# Fitting an antibody to an arginine-rich site on a DUF5615 protein

Arginine poses a mixed problem for a binder: its tip is positively charged and favors polar partners, while its stalk and flat face can rest against nonpolar groups. This site on a bacterial DUF5615 domain-containing protein presented several arginines, interspersed with aromatic and aliphatic side chains across helices, strands and loops.

Target sequence: MRCLANENFPLSSVHLLRQAGYDVTSIIQEMPGATDHEVLARASREKRIVLTFDRDYGALVYRMRSPVPSGIVLFRFDPQTPEEPAQWLLRVLQQPGLFLEGKFTVIERERVRQRPL

Starting antibody Fv: VH: QVQLVQSGAEVKKPGSSVKVSCKASGGSMDDYDISWVRQAPGQGLEYLGEVVPVFDIANYNKKFKGRVTITADKSTSTAYMELSSLRSEDTAVYYCARKDWELLITGEDNFYWGQGTMVTVSS VL: DVVMTQSPLSLPVTLGQPASISCRSSQSVVNQYGRTFLNWFQQRPGQSPRRLIYKGSVRASGVPDRFSGSGSGTDFTLKISRVEAEDVGVYYCMQYLHPPHTFGQGTKLEIK

Structure prediction before any mutation:
């Protein structure tokens, strides 16, 4: 599994995911100020799952015919620490039979919901 | 108990518009999509489009592009379908349908239909 | 648009006997991850449709186990192992991978 962390995804969480062995590209580090279209284009080209807090990524994929990434993970909670998004994602990834590819996944504190892209 | 309750039957003249409502009980509109399907008398099912309320987007069958508008009001859990420039061939029963987003553990997604709304277009 | 073709369009069946309905799509309704985007609906006379099968083969909640779906790619089958009087109605397949979502023409099941 390969990820692309959008600018609103904390760098401390990127570090934790990398320490756990995941291939994570960070927009903060590699493309600061990139537009959402540029982020989606790179995620699609590199077959990465976008990690974001931005609700608008769903609309961009469906309405504007933007390039489709391998998946989108939307975090819908206010992190208490910059590490918390990674901690939640790592917990979700331990679930047997869960797949993020081809799906729009919403992670909330109490549940995880998915819709096909 | 999820229920989809649609507005009542309508009789319309050619060239006018109709707006059908679909009130969904149970859950937040952020957790499901609403689609619209019609059935002309004695005929099969035809997809018109959908609304995805969490993203505030709609997708349309291009056959109806320019004539159909599908919206949602999250505060009342109500979806709407408006069809303009009505013709006699638009006479049909119009259904809304609700597709719940898949839950993580079960992989289950639920699908519900409204009772249908008869729209008759006659001169 | 993806064309969904059902066969037969009229299906008279003796009570208690099996029934089989074919649905073929003009394009694959399986995505690059191997997931199938095919529904089967039943519409009893005078009623709204209800979903019987989703993902090509998964029985919806509350649907009797005499209904089963199978197939892959472009060829799908709905089977009823023993037809009951309540099974009278029209059956539709629908693909939901390729916009716009499209239905088959319907198969009318009747007891002969």
């Amino acid at each position: 599994m390969r990820c692309l962390a959008n600018e609103n995804f904390p760098l401390s969480s990127v570090h934790l995911l990398r320490q756990a062995g995941y291939d994570v590209t960070s927009i903060i580090q590699e493309m600061p100020g990139a537009t959402d279209h540029e982020v989606l284009a790179r995620a699609s080209r590199e077959k990465r799952i976008v990690l974001t807090f931005d609700r608008d990524y769903g609309a961009l994929v469906y309405r504007m015919r933007s390039p489709v990434p391998s998946g989108i993970v939307l975090f819908r909670f206010d992190p208490q620490t910059p590490e918390e998004p990674a901690q939640w994602l790592l917990r979700v990834l331990q679930q047997p039979g869960l797949f993020l590819e081809g799906k729009f996944t919403v992670i909330e504190r109490e549940r995880v919901r998915q819709r096909p892209l | 108990q999820v229920q989809l309750v649609q507005s009542g039957a309508e009789v319309k003249k050619p060239g006018s518009s109709v707006k059908v409502s679909c009130k969904a009980s149970g859950g937040s509109m952020d957790d499901y999509d609403i689609s619209w399907v019609r059935q002309a008398p004695g005929q099969g099912l035809e997809y018109l489009g959908e609304v995805v309320p969490v993203f505030d987007i709609a997708n349309y069958n291009k056959k109806f592009k320019g004539r159909v508008t599908i919206t949602a009001d999250k505060s009342t859990s109500t979806a709407y379908m408006e069809l303009s420039s009505l013709r006699s061939e638009d006479t049909a029963v119009y259904y809304c349908a609700r597709k719940d987003w898949e839950l993580l553990i079960t992989g289950e997604d639920n699908f519900y239909w409204g009772q249908g709304t008869m729209v008759t277009v006659s001169s | 648009d993806v064309v969904m073709t059902q066969s037969p369009l009229s299906l008279p069946v003796t009570l208690g006997q099996p029934a089989s309905i074919s649905c073929r799509s003009s394009q694959s309704v399986v995505n690059q991850y191997g997931r199938t985007f095919l529904n089967w609906f039943q519409q009893r006379p005078g009623q709204s449709p209800r979903r019987l099968i989703y993902k090509g083969s998964v029985r919806a909640s509350g649907v009797p186990d005499r209904f089963s779906g199978s197939g892959s790619g472009t060829d799908f089958t709905l089977k009823i192992s023993r037809v009951e009087a309540e099974d009278v109605g029209v059956y539709y397949c629908m693909q939901y991978l390729h916009p716009p979502h499209t239905f088959g023409q319907g198969t009318k099941l009747e007891i002969k």

Antibody residues are labelled HC (heavy chain) or LC (light chain), and residues without a label belong to the target. Numbering is sequential along each chain. Every structure and outcome here came from prediction, and none was measured. Each step was built on, and compared with, the best variant so far, called the working design.

## Step 1: HC V54F

HC Val54, in CDR-H2, only grazed the target's Arg76. Replacing it with phenylalanine gave a variant far superior by the score, which became the working design.

The ring lay against Arg55, Leu74, Arg76 and Phe104, and a backbone hydrogen bond linked the residue to Arg55. HC Trp101 also gained contact with Phe104. The larger side chain probably filled a partly nonpolar hollow that valine had left open.

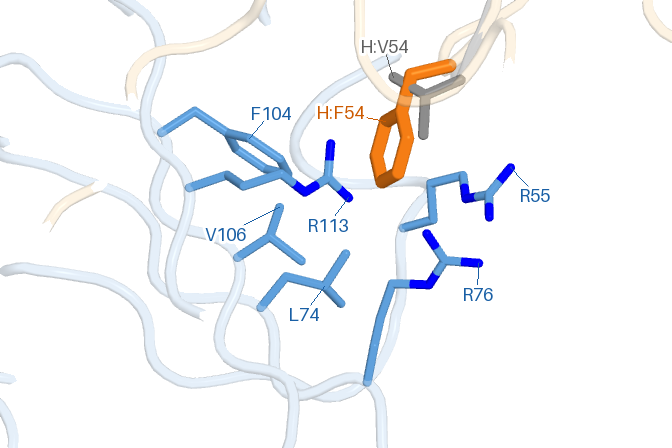
HC V54F beside Arg55, Leu74, Arg76 and Phe104, with the old side chain in gray, the new one in orange and target residues in blue. Dashes in these pictures mark polar contacts in a single prediction; the text follows the consensus of the predictions, so the two can differ.

## Step 2: HC W101E

In CDR-H3, HC Trp101 rested against Phe104, Arg113 and Arg115. Glutamate in its place was inferior by the score, so tryptophan stayed.

The glutamate formed salt bridges with both arginines but did not reach Phe104, and some hydrogen bonds elsewhere disappeared. Charge pairing apparently could not replace the broad surface of the indole ring.

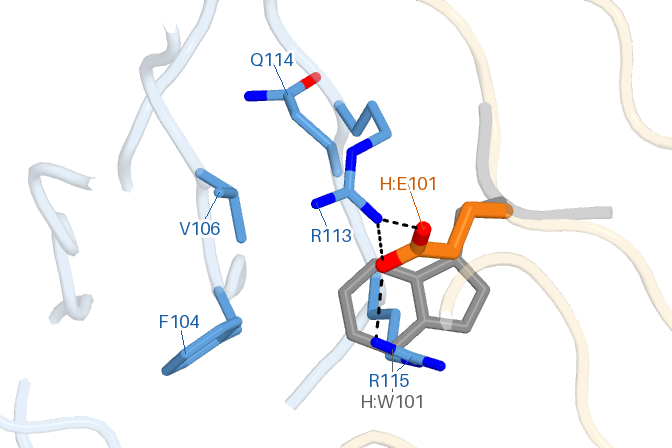
HC W101E with the target's Phe104, Arg113 and Arg115.

## Step 3: HC L103Y

HC Leu103, also in CDR-H3, leaned on Arg113 and was mutated to tyrosine. By the score the result was inferior, and it was set aside.

Tyrosine kept the Arg113 contact while touching and hydrogen bonding to Arg111. These added contacts did not explain the decline.

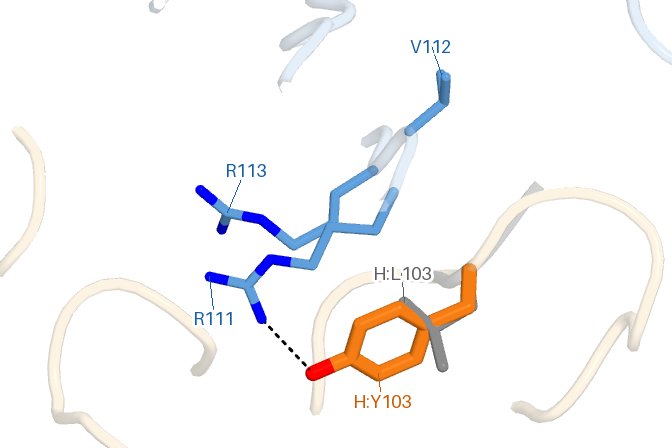
HC L103Y alongside Arg111, Val112 and Arg113.

## Step 4: HC E102D

HC Glu102 joined CDR-H3 to Gln114 through a hydrogen bond between their backbones. Shortening it to aspartate left the score about level, and glutamate was retained.

The same bond persisted, which suggested that main-chain placement mattered more here than the length of the acid.

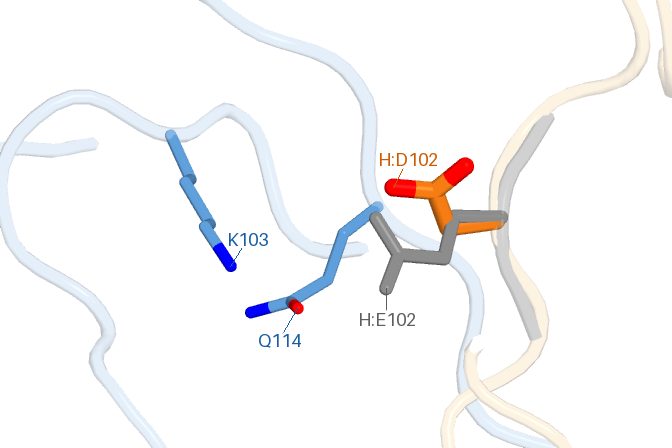
HC E102D near Lys103 and Gln114 of the target.

## Step 5: HC D33P

Proline replaced HC Asp33, a CDR-H1 residue that formed a salt bridge with Arg115. The mutation proved inferior by the score and was dropped.

Proline made only glancing contact with Arg115. The lost charge pair was a likely cause, although proline's constrained backbone may also have disturbed the loop.

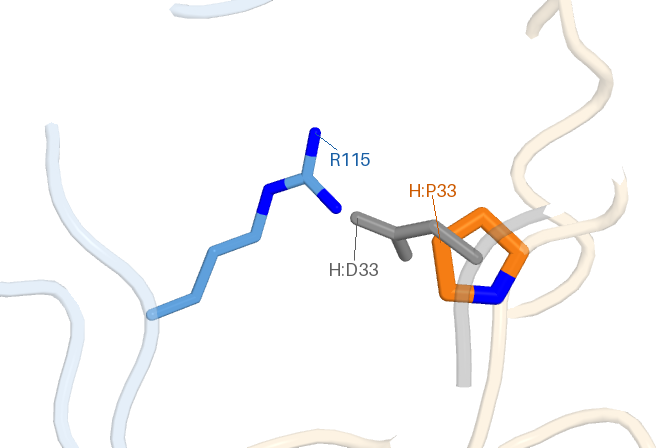
HC D33P next to Arg115.

## Step 6: HC L103I

HC Leu103, lying against Arg113, was exchanged for its isomer isoleucine. The score was essentially unchanged, and the working design kept leucine.

Isoleucine merely brushed Val112 and Arg113, so close contact from this position seemed to contribute little.

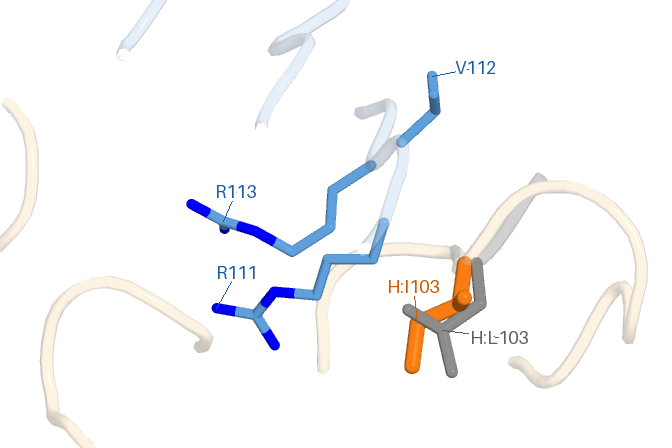
HC L103I with Arg111, Val112 and Arg113.

## Step 7: HC D31S and HC D33I

Two CDR-H1 acids changed together. HC Asp31, salt-bridged to Arg111 and Arg113, became serine, and HC Asp33, paired with Arg115, became isoleucine. This variant was far inferior by the score, and both aspartates stayed.

Serine still touched Arg113 and isoleucine touched Arg115, but their salt bridges were gone. Removing negative charge opposite the arginine-rich strand probably drove the decline, though the share due to each mutation could not be separated.

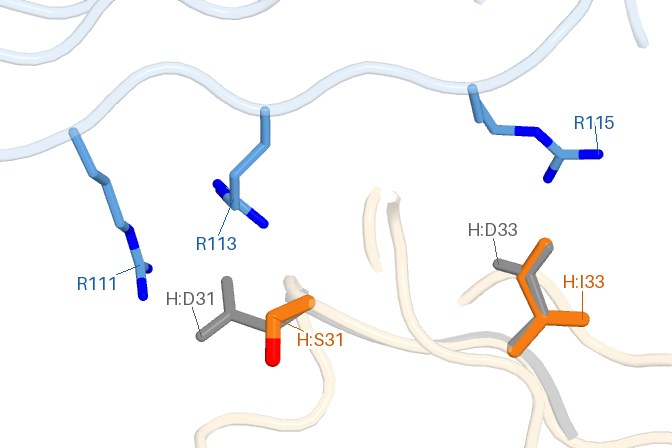
HC D31S and HC D33I opposite Arg111, Arg113 and Arg115.

## Step 8: HC F54Y

HC Phe54 sat among Arg55, Leu74, Arg76 and Phe104, and mutation to tyrosine added just a hydroxyl group. By the score, tyrosine was far inferior, leaving phenylalanine in place.

The ring kept most of its neighbors and the backbone hydrogen bond survived, but contact with Arg76 was lost. Elsewhere, HC Asp30 gained a salt bridge to Arg55. The hydroxyl may have been crowded or poorly solvated, though the contacts alone hardly accounted for so large a drop.

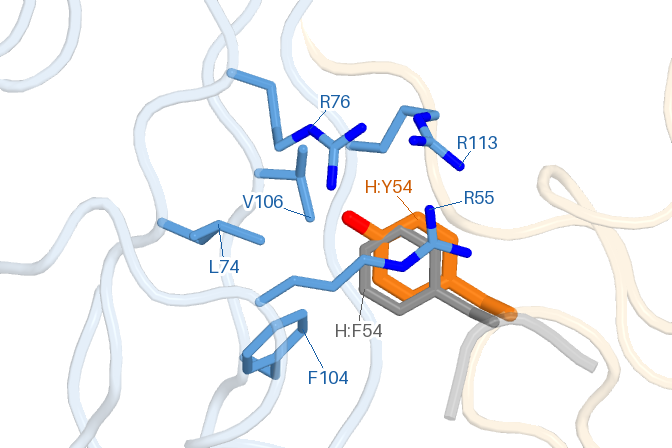
HC F54Y among Arg55, Leu74, Arg76 and Phe104.

## Step 9: HC L104F

HC Leu104 in CDR-H3 touched Leu98 and Val112, and its backbone hydrogen bonded to that of Val112. Phenylalanine scored about the same and was not adopted.

It preserved these interactions and also reached Gln95. The surface appeared to have room for a larger nonpolar group without rewarding it.

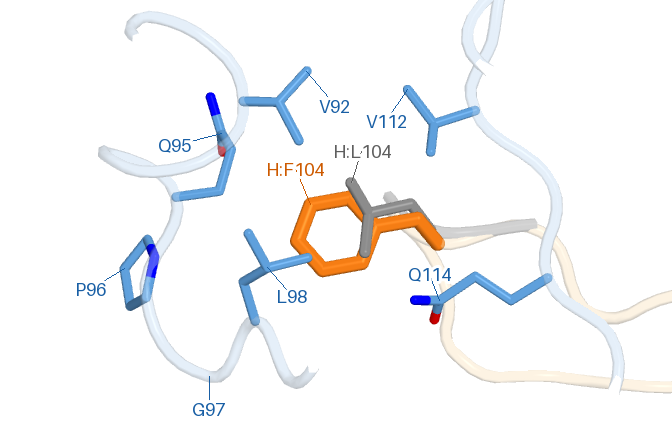
HC L104F near Gln95, Leu98 and Val112.

## Step 10: HC F54D

Aspartate was placed at HC Phe54, whose ring contacted Arg55, Leu74, Arg76 and Phe104. The variant came out inferior by the score, and phenylalanine remained.

The acid formed salt bridges with Arg76 and Arg113 but gave up the ring's packing, and HC Trp101 lost touch with Phe104. Charge pairing may have offered partial compensation, which would fit aspartate suffering less than tyrosine had.

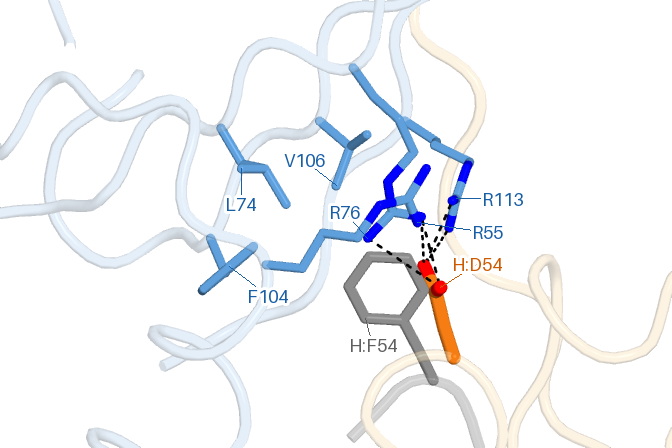
HC F54D with Leu74, Arg76, Phe104 and Arg113.

## Step 11: HC L104I

HC Leu104, the neighbor of Leu98 and Val112, was next changed to isoleucine. The two were roughly tied by the score, so leucine stayed.

Isoleucine held those contacts and the backbone bond to Val112, and added contact with Gln114. As with phenylalanine, the exact shape of the nonpolar side chain seemed unimportant.

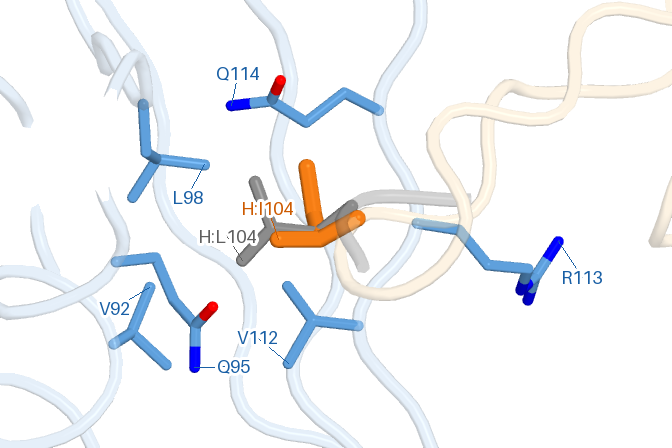
HC L104I beside Leu98, Val112 and Gln114.

## Step 12: HC L103D and LC R35M

HC Leu103, against Arg113, became aspartate, while LC Arg35 in CDR-L1 became methionine. That arginine had hydrogen bonded to the backbone of Glu101, but also pressed against the similarly charged Lys103. The pair was superior by the score, and both mutations entered the working design.

HC Asp103 only skimmed Arg111 and Val112, while LC Met35 settled against Gly102 and Lys103. Nearby, HC Leu104 gained contact with Gln114, and HC Ile105 with Arg111. Relief of repulsion at Lys103 was one plausible reason, and a more negative CDR-H3 facing a positive surface was another. Neither mutation was tested alone, so neither could take the credit.

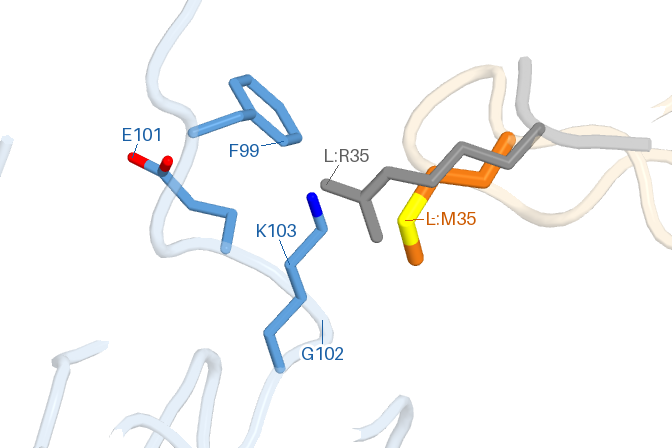
LC R35M with Phe99, Glu101, Gly102 and Lys103.

## Step 13: HC I57A

HC Ile57 in CDR-H2 rested on Tyr62, part of a target helix. Trimming it to alanine produced a variant superior by the score, and the mutation was carried forward.

Alanine touched both Tyr62 and Arg63. Tyr62 also gained a hydrogen bond with HC Glu50 and contact with HC Val52, while HC Phe55 reached Arg115. Although a little packing was lost elsewhere, removing bulk probably let the loop fit more closely around the helix.

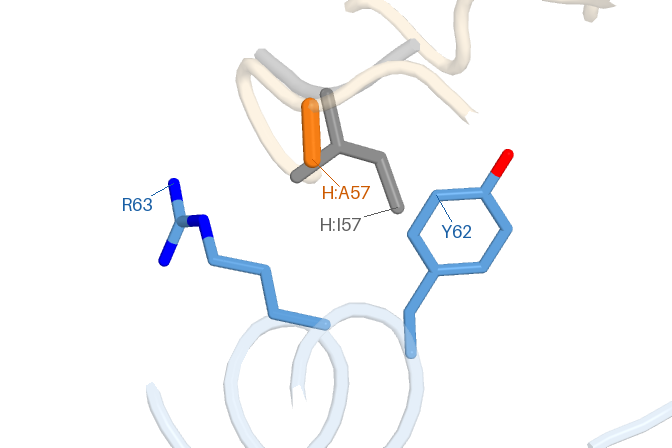
HC I57A next to Tyr62 and Arg63.

## Step 14: HC F55W

HC Phe55 in CDR-H2 lay across Gly58, Ala59, Tyr62, Phe104 and Arg115, with a backbone hydrogen bond to Arg63. Enlarging it to tryptophan made no clear difference to the score, and phenylalanine was kept.

Tryptophan reproduced those contacts, and HC Asn59 gained a hydrogen bond to the backbone of Tyr62. Either aromatic ring seemed sufficient to cover this patch.

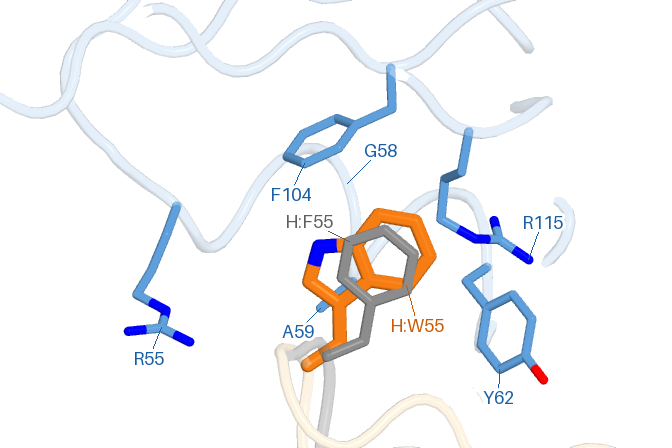
HC F55W against Gly58, Ala59, Tyr62, Phe104 and Arg115.

## The resulting design

The best design of the series was the one from step 13, carrying HC V54F, HC I57A, HC L103D and LC R35M. It was far superior to the start by the score, and its interface was predicted with confidence.

Final sequence: VH: QVQLVQSGAEVKKPGSSVKVSCKASGGSMDDYDISWVRQAPGQGLEYLGEVVPFFDAANYNKKFKGRVTITADKSTSTAYMELSSLRSEDTAVYYCARKDWEDLITGEDNFYWGQGTMVTVSS VL: DVVMTQSPLSLPVTLGQPASISCRSSQSVVNQYGMTFLNWFQQRPGQSPRRLIYKGSVRASGVPDRFSGSGSGTDFTLKISRVEAEDVGVYYCMQYLHPPHTFGQGTKLEIK

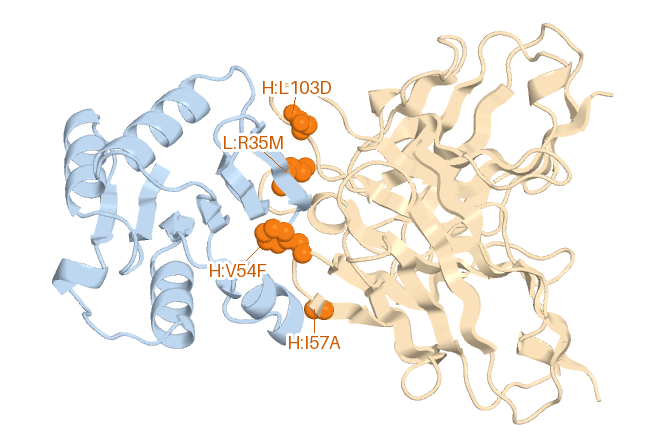
The whole final complex, with the target in pale blue, the antibody in pale orange and side chains that differ from the start as orange spheres.

## What this target wants from a binder

The predictions favored an aromatic center around the target's Phe104: phenylalanine at HC 54, phenylalanine or tryptophan at HC 55, and tryptophan at HC 101. Beside it they favored acids facing the arginine-rich strand, with HC Asp31 meeting Arg111 and Arg113, and HC Asp33 and HC Glu50 meeting Arg115. A small side chain at HC 57 suited the helix at Tyr62.

CDR-H3 held the same strand through backbone hydrogen bonds at HC 102 and HC 104. Either acid served at the former, and leucine, isoleucine or phenylalanine at the latter. Aspartate at HC 103 and neutral methionine at LC 35 were favored as a pair.

The changes to avoid, by these predictions, were stripping the CDR-H1 acids, putting valine, tyrosine or aspartate at HC 54, and putting tyrosine at HC 103 or glutamate at HC 101. Even on this positively charged surface, new salt bridges did not make up for losing a well-seated aromatic ring.